Nanobody variants against an archaeal NIPSNAP domain-containing protein

Target, an archaeal NIPSNAP domain-containing protein or one domain of it: MIMVSYGRFKEFKANLWQDWFNKEGNIQKLKEALPNGAKYLGAYLIVNGTADYDFEIWYELDNWAVIDVWRDHAKWYEFYEEKVKEIGVFDKWTRSRFLRTIHDVIVFEPKP

Starting binder, a 119-residue nanobody: QGQLVESGGGLVQPGGSLRLSCADAGSLFSRNRMAWYRQAPGKERELVARISRRGETKYADFVKGRFTISRDNAKSTLYLQMNSLKPEDTAMYYCARKEFEFGAFEDYWGQGTRVTVSA

A model of the two together, with the target as the first chain:
């Protein structure tokens, strides 16, 4: 199951978000904070004017039960609170979509 | 989505005690992490204490054992027991509900209750 989190930046904060993901070790910190059964797939900036939101983060989940585990996962909460404090970049509006394949094969290959 | 209503603030002398309460009218109280924040005049809002839905707690360093956060899930109420109050504890105190938004947390705030500690 794929979960895509969408969000908007606070005014003039997109560069701080991009810089955080480009800094060595920060993606690894994110991956280590995830609960068992959740995998980070990638983070993407939306090309200007093509959507009503600014970024996506893609996750793979083993099943729906991972969401309940994630809600209570103290390591993720601590990571999220530190990241929000460090970069302070999100608008209050965040939403997610849940995707499954039409076929047995997910055609998604992030560039190395 | 319920409203958060803080109460129990007031005027107290240094060394005194207050117990703050935060009533959550919603049925989702027990599903969420909760926190107390405070904001003194001219300062930014700061964390005082937080509690997980299972009762795990964390306190800001300035608390130094003087405050105790607790929750009663049956009554949908968050508490802050404040002992050994000092003039620097004077602030507006806010209850916050931390809702999980699938990889993020959204904060929902009450209107606050005023605490004044004066000699």
């Amino acid at each position: 199951m794929i979960m895509v989190s969408y969000g908007r930046f606070k005014e003039f904060k997109a560069n701080l978000w991009q810089d955080w993901f480009n800094k060595e070790g920060n993606i690894q910190k994110l991956k280590e904070a995830l609960p068992n059964g959740a995998k980070y797939l990638g983070a993407y900036l939306i090309v200007n004017g093509t959507a009503d939101y600014d970024f996506e983060i893609w996750y793979e989940l083993d099943n729906w039960a991972v969401i309940d585990v994630w809600r209570d996962h103290a390591k993720w909460y601590e990571f999220y609170e530190e990241k929000v404090k460090e970069i302070g970049v999100f608008d209050k509006w965040t939403r997610s979509r849940f995707l499954r394949t039409i076929h047995d094969v997910i055609v998604f290959e992030p560039k190395p | 989505q319920g409203q958060l209503v803080e109460s129990g603030g007031g005027l107290v002398q240094p060394g005194g005690s207050l117990r703050l309460s935060c009533a959550d009218a919603g049925s989702l109280f027990s599903r969420n992490r909760m926190a107390w924040y405070r904001q003194a005049p001219g300062k930014e809002r700061e964390l005082v204490a937080r509690i997980s839905r299972r009762g795990e707690t964390k306190y800001a360093d300035f608390v130094k054992g003087r405050f105790t956060i607790s929750r009663d899930n049956a009554k949908s109420t968050l508490y802050l027991q404040m002992n050994s109050l000092k003039p620097e504890d004077t602030a507006m105190y806010y209850c916050a509900r931390k809702e999980f938004e699938f990889g993020a947390f959204e904060d929902y705030w009450g209107q606050g209750t005023r605490v004044t500690v004066s000699a």

The site centres on a helical stretch of the target, where the aromatic Trp70, Trp76, Tyr77 and Tyr80 lie among the charged Arg71, Asp72, Glu78, Glu81, Glu82 and Lys85. Target strand residues Met3, Ser5, Arg95 and Ser96 and the loop from Asp91 to Thr94 adjoin it. The binder's CDR1 and CDR2 face Asp72 and Tyr77, while CDR3 runs across the aromatics to the strands. Numbering is sequential along each chain and follows no antibody scheme. The structures and binding effects described here, however plausible, are computed and not measured.

The predicted effect of Arg53Ile, in CDR2, on binding is favorable. Arg53 lies against target Asp72 and forms a salt bridge with it. Isoleucine gives up the bridge but touches target Arg71 as well as Asp72, and its backbone hydrogen bonds to the aspartate. Asp72 also gains a salt bridge from binder Arg33 and a backbone hydrogen bond from binder Arg54, so the neighbours appear able to satisfy its charge. This mutant becomes the running best.

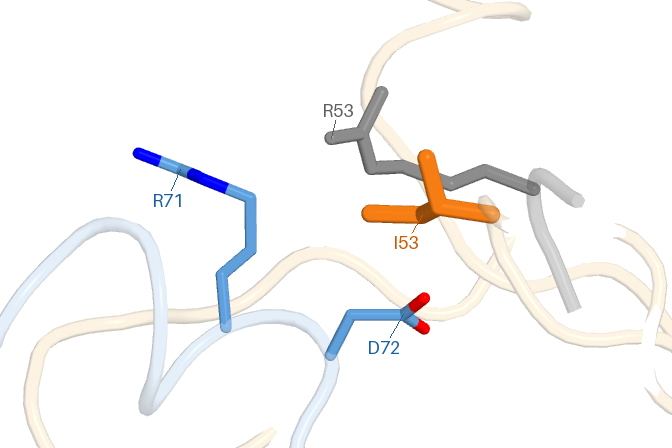
Arg53Ile beside target Arg71 and Asp72, with the old side chain in gray, the new one in orange and target residues in blue. Each close-up shows one of several predicted models, with close polar atoms joined by dashes; some don't hold up in repeat predictions, and the text doesn't count them.

With Ala104Ser and Phe105Leu in place in CDR3, the binder is predicted to bind far worse than the running best. Ala104 rests on target Tyr80, and Phe105 on target Trp76, Tyr77 and Tyr80. The mutant cannot be placed reliably. Added polarity and a lost ring could each disturb this aromatic patch, but their effects cannot be separated.

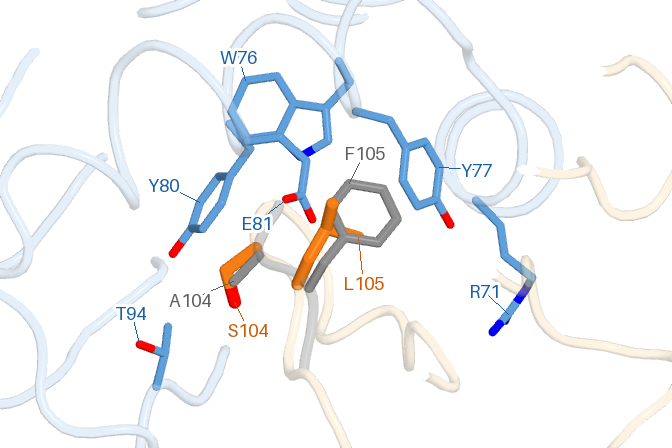
Ala104Ser and Phe105Leu near target Trp76, Tyr77, Tyr80 and Thr94.

When Phe100Tyr is applied to CDR3, binding is expected to weaken sharply. Phe100 sits against target Trp70 and Arg71, and no dependable arrangement emerges for the tyrosine mutant. The only addition is a hydroxyl, which suggests that the ring tip has little room or no suitable polar partner.

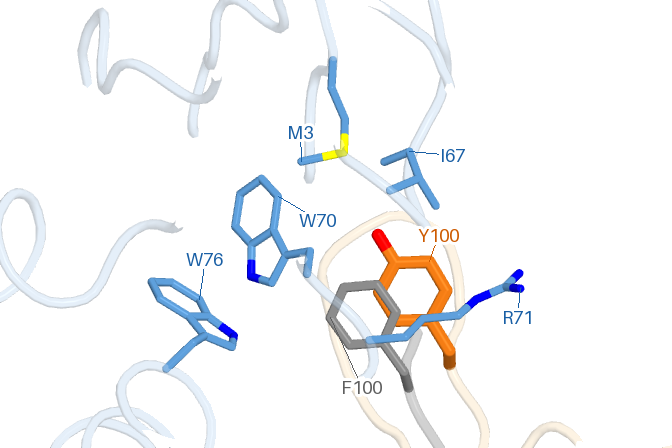
Phe100Tyr among target Met3, Ile67, Trp70, Arg71 and Trp76.

Modeling suggests that, upon Phe100Leu, the binder loses much of its affinity. Again the binding mode is uncertain. Leucine is hydrophobic but branched, and it probably cannot reproduce the fit of a flat ring against target Trp70 and Arg71.

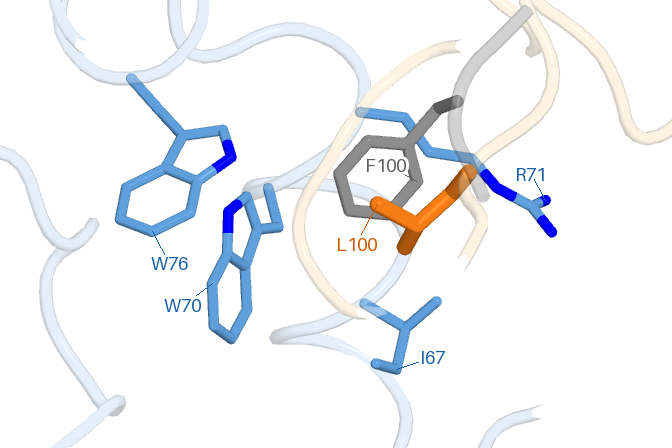
Phe100Leu with target Ile67, Trp70, Arg71 and Trp76.

Ser52Tyr, in CDR2, pushes predicted binding steeply downward. The serine only grazes target Asp72, and the mutant has no trustworthy placement. A likely reading is that a bulky ring crowds the spot where CDR2 meets the target.

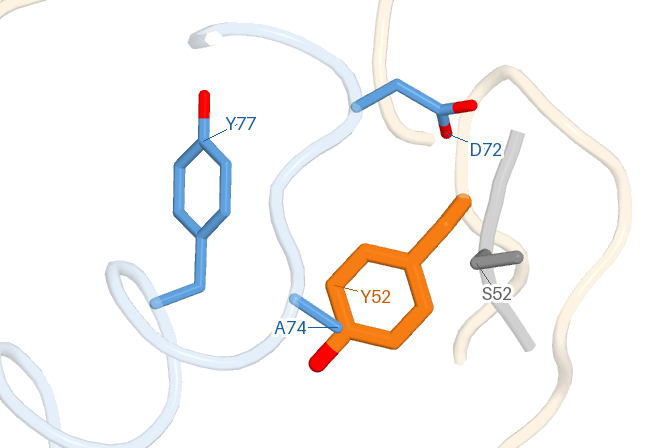
Ser52Tyr near target Asp72, Ala74 and Tyr77.

The computed effect of Arg33Phe in CDR1 together with Phe105Tyr in CDR3 is favorable. Position 33 loses its salt bridge to target Asp72, but the new ring keeps contact with target Tyr77 and spreads over Asp72 and Ala74. Tyr105 retains the packing against target Trp76, Tyr77 and Tyr80, and binder Lys58 gains a salt bridge to target Glu82. Broader packing may outweigh the lost charge pair, though neither mutation can be credited alone. Both join Arg53Ile in the running best.

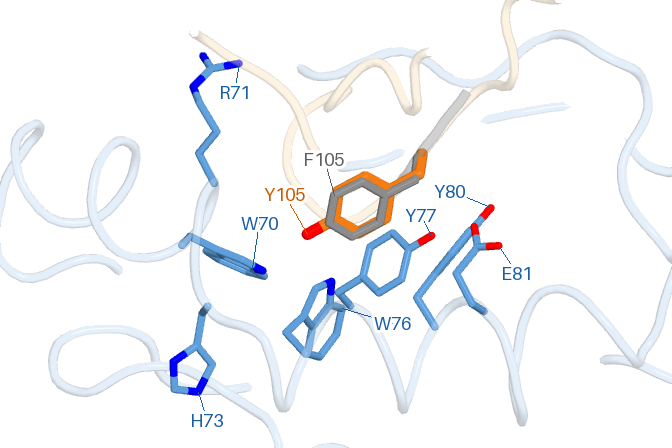
Phe105Tyr among target Trp70, Arg71, Trp76, Tyr77 and Tyr80.

With Lys98Asn in place in CDR3, predicted binding is far worse. Binder Lys98 lies along target Tyr77 and pairs with target Glu81, despite the like charge of target Lys85 nearby. The mutant's position is unresolved, but a short, neutral asparagine would presumably lack both the reach and the charge for this role.

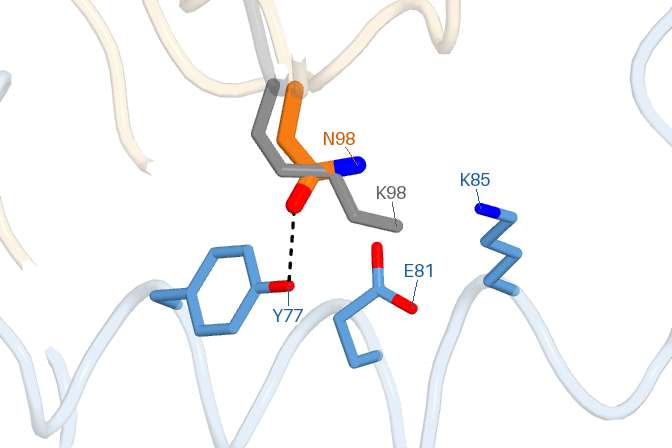
Lys98Asn facing target Tyr77, Glu81 and Lys85.

When Phe102Met is applied to CDR3, binding is expected to stay about the same. Methionine takes over the ring's contacts with target Met3, Ile67, Ser96 and Phe98, and the backbone hydrogen bond to target Ser5 remains. Binder Lys58 adds packing against target Glu78. An aromatic ring seems unnecessary here, but the mutation is not carried forward.

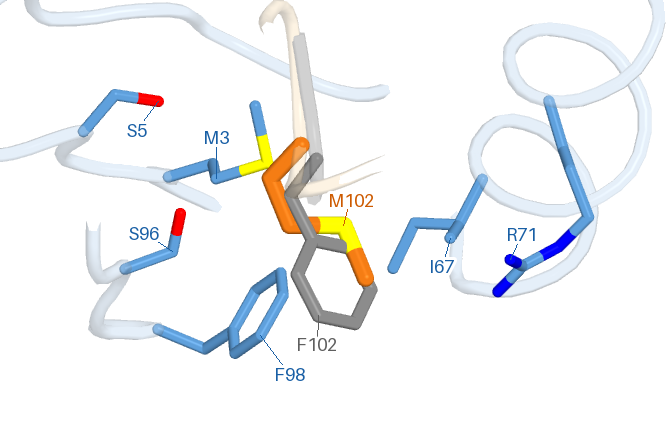
Phe102Met with target Met3, Ser5, Ile67, Ser96 and Phe98.

Modeling suggests that, upon Phe102Gly, the binder gains affinity. All the side-chain packing at this position disappears, leaving the backbone hydrogen bond to target Ser5. Next door, binder Glu101 now lies against target Arg95 and hydrogen bonds to the backbone and side chain of target Ser96, while binder Phe33 loses touch with target Ala74. Glycine's small size and backbone freedom may let CDR3 settle better against the strand. The mutation enters the running best.

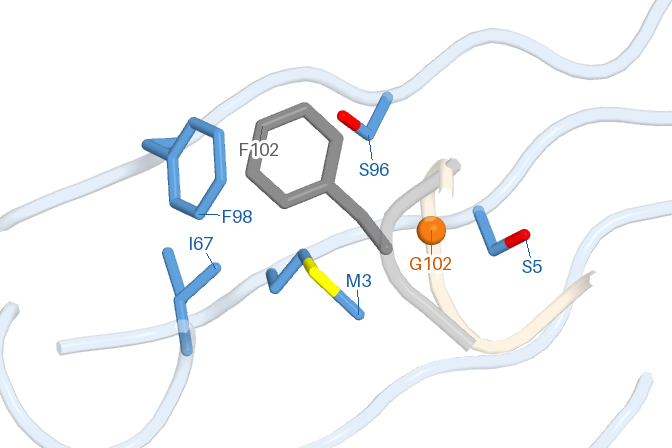
Phe102Gly with target Met3, Ser5, Ile67, Ser96 and Phe98.

Together, Phe33Glu in CDR1 and Arg54Tyr in CDR2 push predicted binding far downward. Phe33 covers target Asp72 and Tyr77, while Arg54 holds Asp72 through a salt bridge and a hydrogen bond to its backbone. No reliable complex emerges for the mutant. Adding an acid and removing a base around an aspartate is plausibly repulsive, though either mutation could dominate.

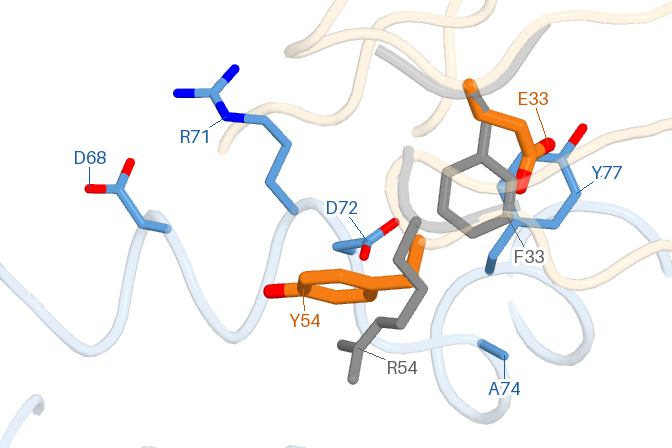
Phe33Glu and Arg54Tyr, laid onto the earlier design's pose, near target Asp68, Arg71, Asp72 and Tyr77.

The predicted effect of Arg31Lys, in CDR1, is about neutral. Arg31 sits close to the like charge of target Arg71, and lysine only brushes that residue. Both side chains are positive and neither appears to contribute much, so the running best keeps Arg31.

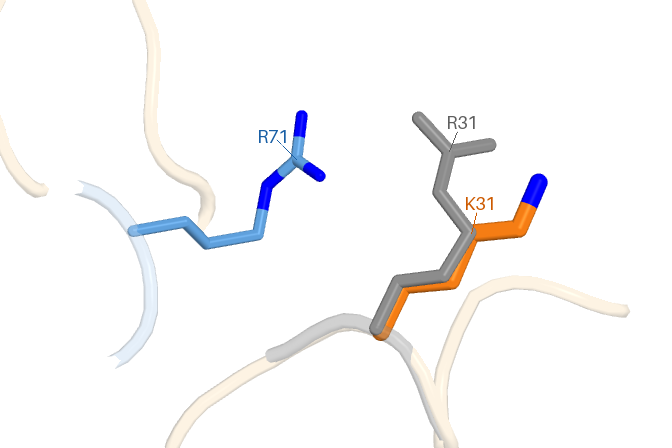
Arg31Lys beside target Arg71.

With Gly102Asp in place, the binder is predicted to bind worse. Aspartate keeps the backbone hydrogen bond to target Ser5 and adds packing and a hydrogen bond with target Ser96. Binder Glu101, however, loses its hold on target Arg95 and Ser96. As with phenylalanine and methionine, a side chain here makes contacts of its own but seems to hinder the seating of the loop.

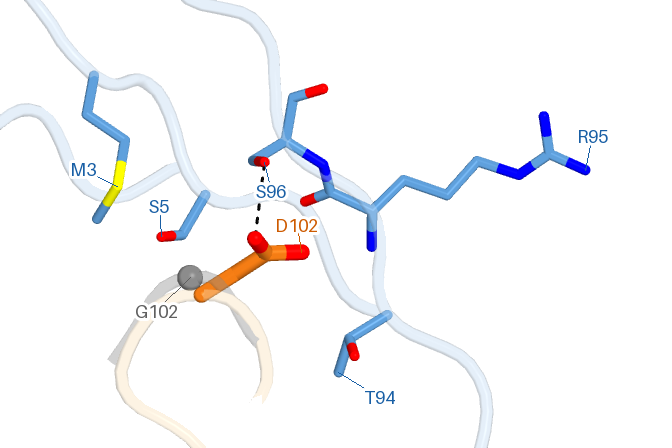
Gly102Asp near target Ser5, Thr94, Arg95 and Ser96.

When Phe100Ser is applied, binding is expected to weaken. Serine loses contact with target Trp70 and scarcely reaches target Arg71. Binder Tyr105, which in the running best hydrogen bonds to the backbone of those residues, loses these bonds too. The Phe100 ring may therefore both cover this surface and help position Tyr105.

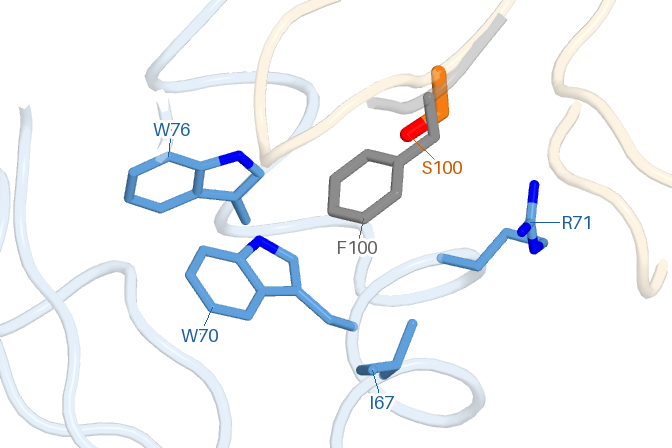
Phe100Ser with target Ile67, Trp70, Arg71 and Trp76.

Modeling suggests that, upon Tyr105Leu and Glu106Gln in CDR3, the binder loses affinity. Leucine still meets target Trp76, Tyr77 and Tyr80, but the hydrogen bonds to target Trp70, Arg71 and Lys85 are gone. Glu106 lies against target Lys92 and Thr94 and hydrogen bonds to Trp93 and Thr94, whereas glutamine only skims that loop. Elsewhere, binder Arg50 gains a salt bridge to target Glu81 and binder Lys58 loses its bridge to target Glu82. The lost hydrogen bonds at either mutated position could account for the decline.

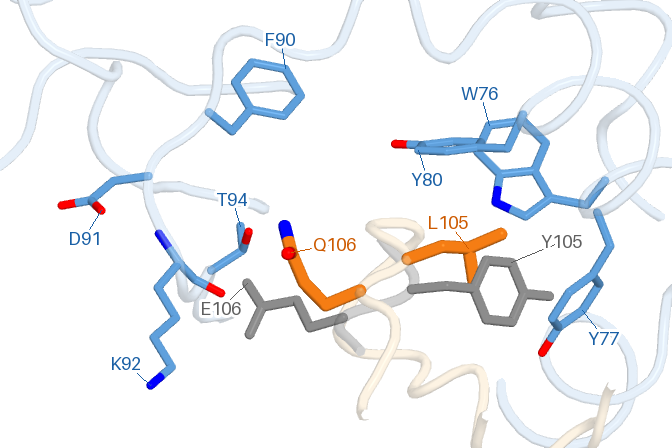
Tyr105Leu and Glu106Gln with target Trp76, Tyr77, Tyr80, Lys92 and Thr94.

On its own, Tyr105Leu pushes predicted binding downward. The same hydrogen bonds at position 105 vanish, and leucine now touches target Tyr77 and Tyr80 but not Trp76. Binder Arg50 and Lys98 slip off Tyr77, and binder Ala104 off Tyr80, although framework Tyr37 of the binder gains a hydrogen bond to target Glu81. Replacing the tyrosine is enough to incur a cost, which leaves the effect of Glu106Gln unsettled.

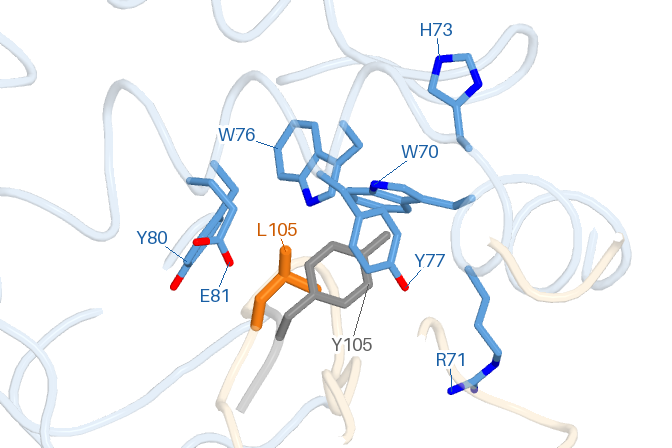
Tyr105Leu among target Trp70, Arg71, Trp76, Tyr77 and Tyr80.

The computed effect of Arg50Lys, in CDR2, is strongly detrimental. Lysine lies against target Tyr77 and forms a salt bridge with target Glu78, just as arginine does. The contacts do not explain this result.

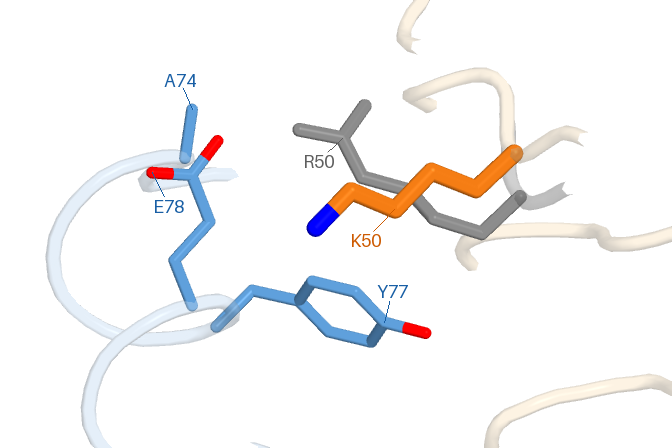
Arg50Lys facing target Ala74, Tyr77 and Glu78.

With Tyr105Arg in place, the binder is predicted to bind far worse. Arginine keeps contact with target Tyr77 and Tyr80 and a hydrogen bond to the backbone of target Arg71, but loses the links to target Trp70, Trp76 and Lys85. Binder Arg54 also lets go of the target Asp72 backbone. A flexible, charged side chain is probably a poor substitute for a ring among these aromatics.

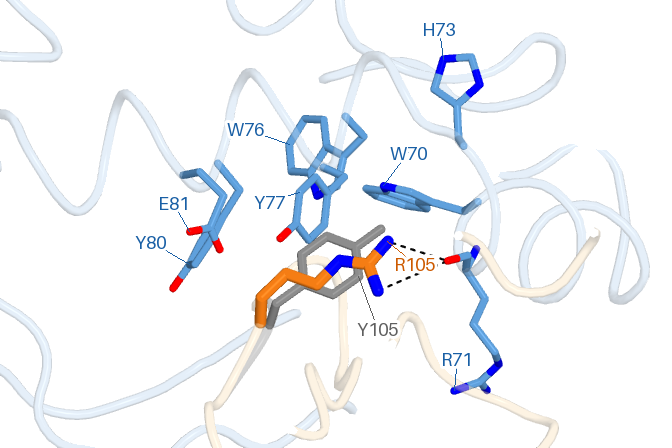
Tyr105Arg among target Trp70, Arg71, Trp76, Tyr77 and Tyr80.

When Glu101Thr is applied to CDR3, binding is expected to persist roughly unchanged. Threonine preserves the packing against target Thr94 and Arg95 but drops the hydrogen bonds to target Ser96. Those bonds thus look dispensable, and the earlier benefit of Gly102 more likely comes from loop shape or packing. The running best retains Glu101.

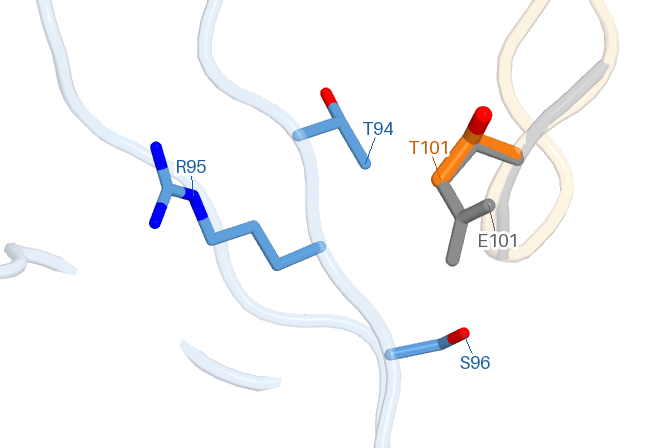
Glu101Thr beside target Thr94, Arg95 and Ser96.

Modeling suggests that, upon Tyr105Thr, the binder loses a great deal of affinity. Threonine touches target Tyr77 and Tyr80 and finds a hydrogen bond to target Glu81, but gives up target Trp76 and the hydrogen bonds to Trp70, Arg71 and Lys85. Binder Arg50 and Lys98 also come away from Tyr77. The side chain appears too short to span the aromatic patch, even with its hydroxyl satisfied.

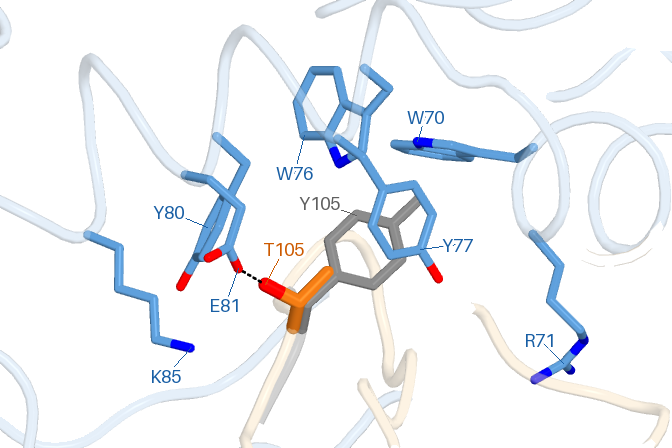
Tyr105Thr among target Trp76, Tyr77, Tyr80, Glu81 and Lys85.

The best design overall carries Arg33Phe, Arg53Ile, Phe102Gly and Phe105Tyr. It is predicted to bind far better than the starting binder, and its interface is modelled with moderate confidence.

Best sequence: QGQLVESGGGLVQPGGSLRLSCADAGSLFSRNFMAWYRQAPGKERELVARISIRGETKYADFVKGRFTISRDNAKSTLYLQMNSLKPEDTAMYYCARKEFEGGAYEDYWGQGTRVTVSA

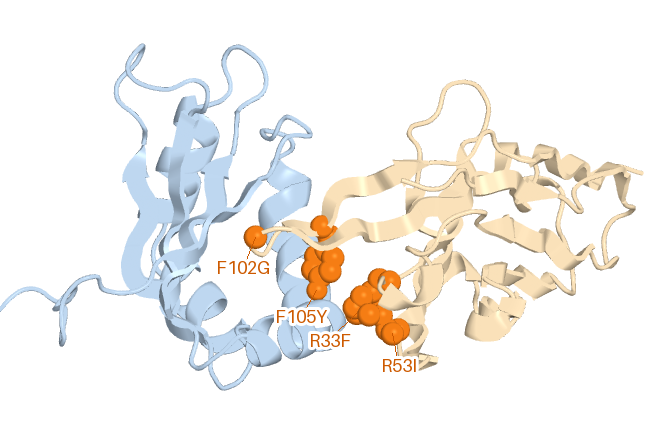
The whole final complex, with the target in pale blue, the binder in pale orange and the side chains that differ from the start as orange spheres.

Against this target, the predictions favor an aromatic core in CDR3. Binder position 100 prefers phenylalanine against target Trp70 and Arg71, with tyrosine, leucine and serine all faring worse. Position 105 favors a ring that spans target Trp76, Tyr77 and Tyr80, and tyrosine can also hydrogen bond to the nearby target backbone. Leucine, arginine and threonine are best avoided there. Between these anchors, glycine does best at position 102, while position 101 accepts either glutamate or threonine.

Around that core, the predictions favor long, basic side chains facing the target's acids: binder Lys98 at target Glu81, and binder Arg50, which lysine does not replace, at target Glu78. The best design also pairs binder Lys58 with target Glu78 and Glu82. Near target Asp72, the favored arrangement is isoleucine at binder position 53, with Phe33 and Arg54 alongside, although the evidence for those two comes only from paired mutations. The predictions argue against a bulky residue such as tyrosine at position 52, and against combining an acid at position 33 with the loss of Arg54.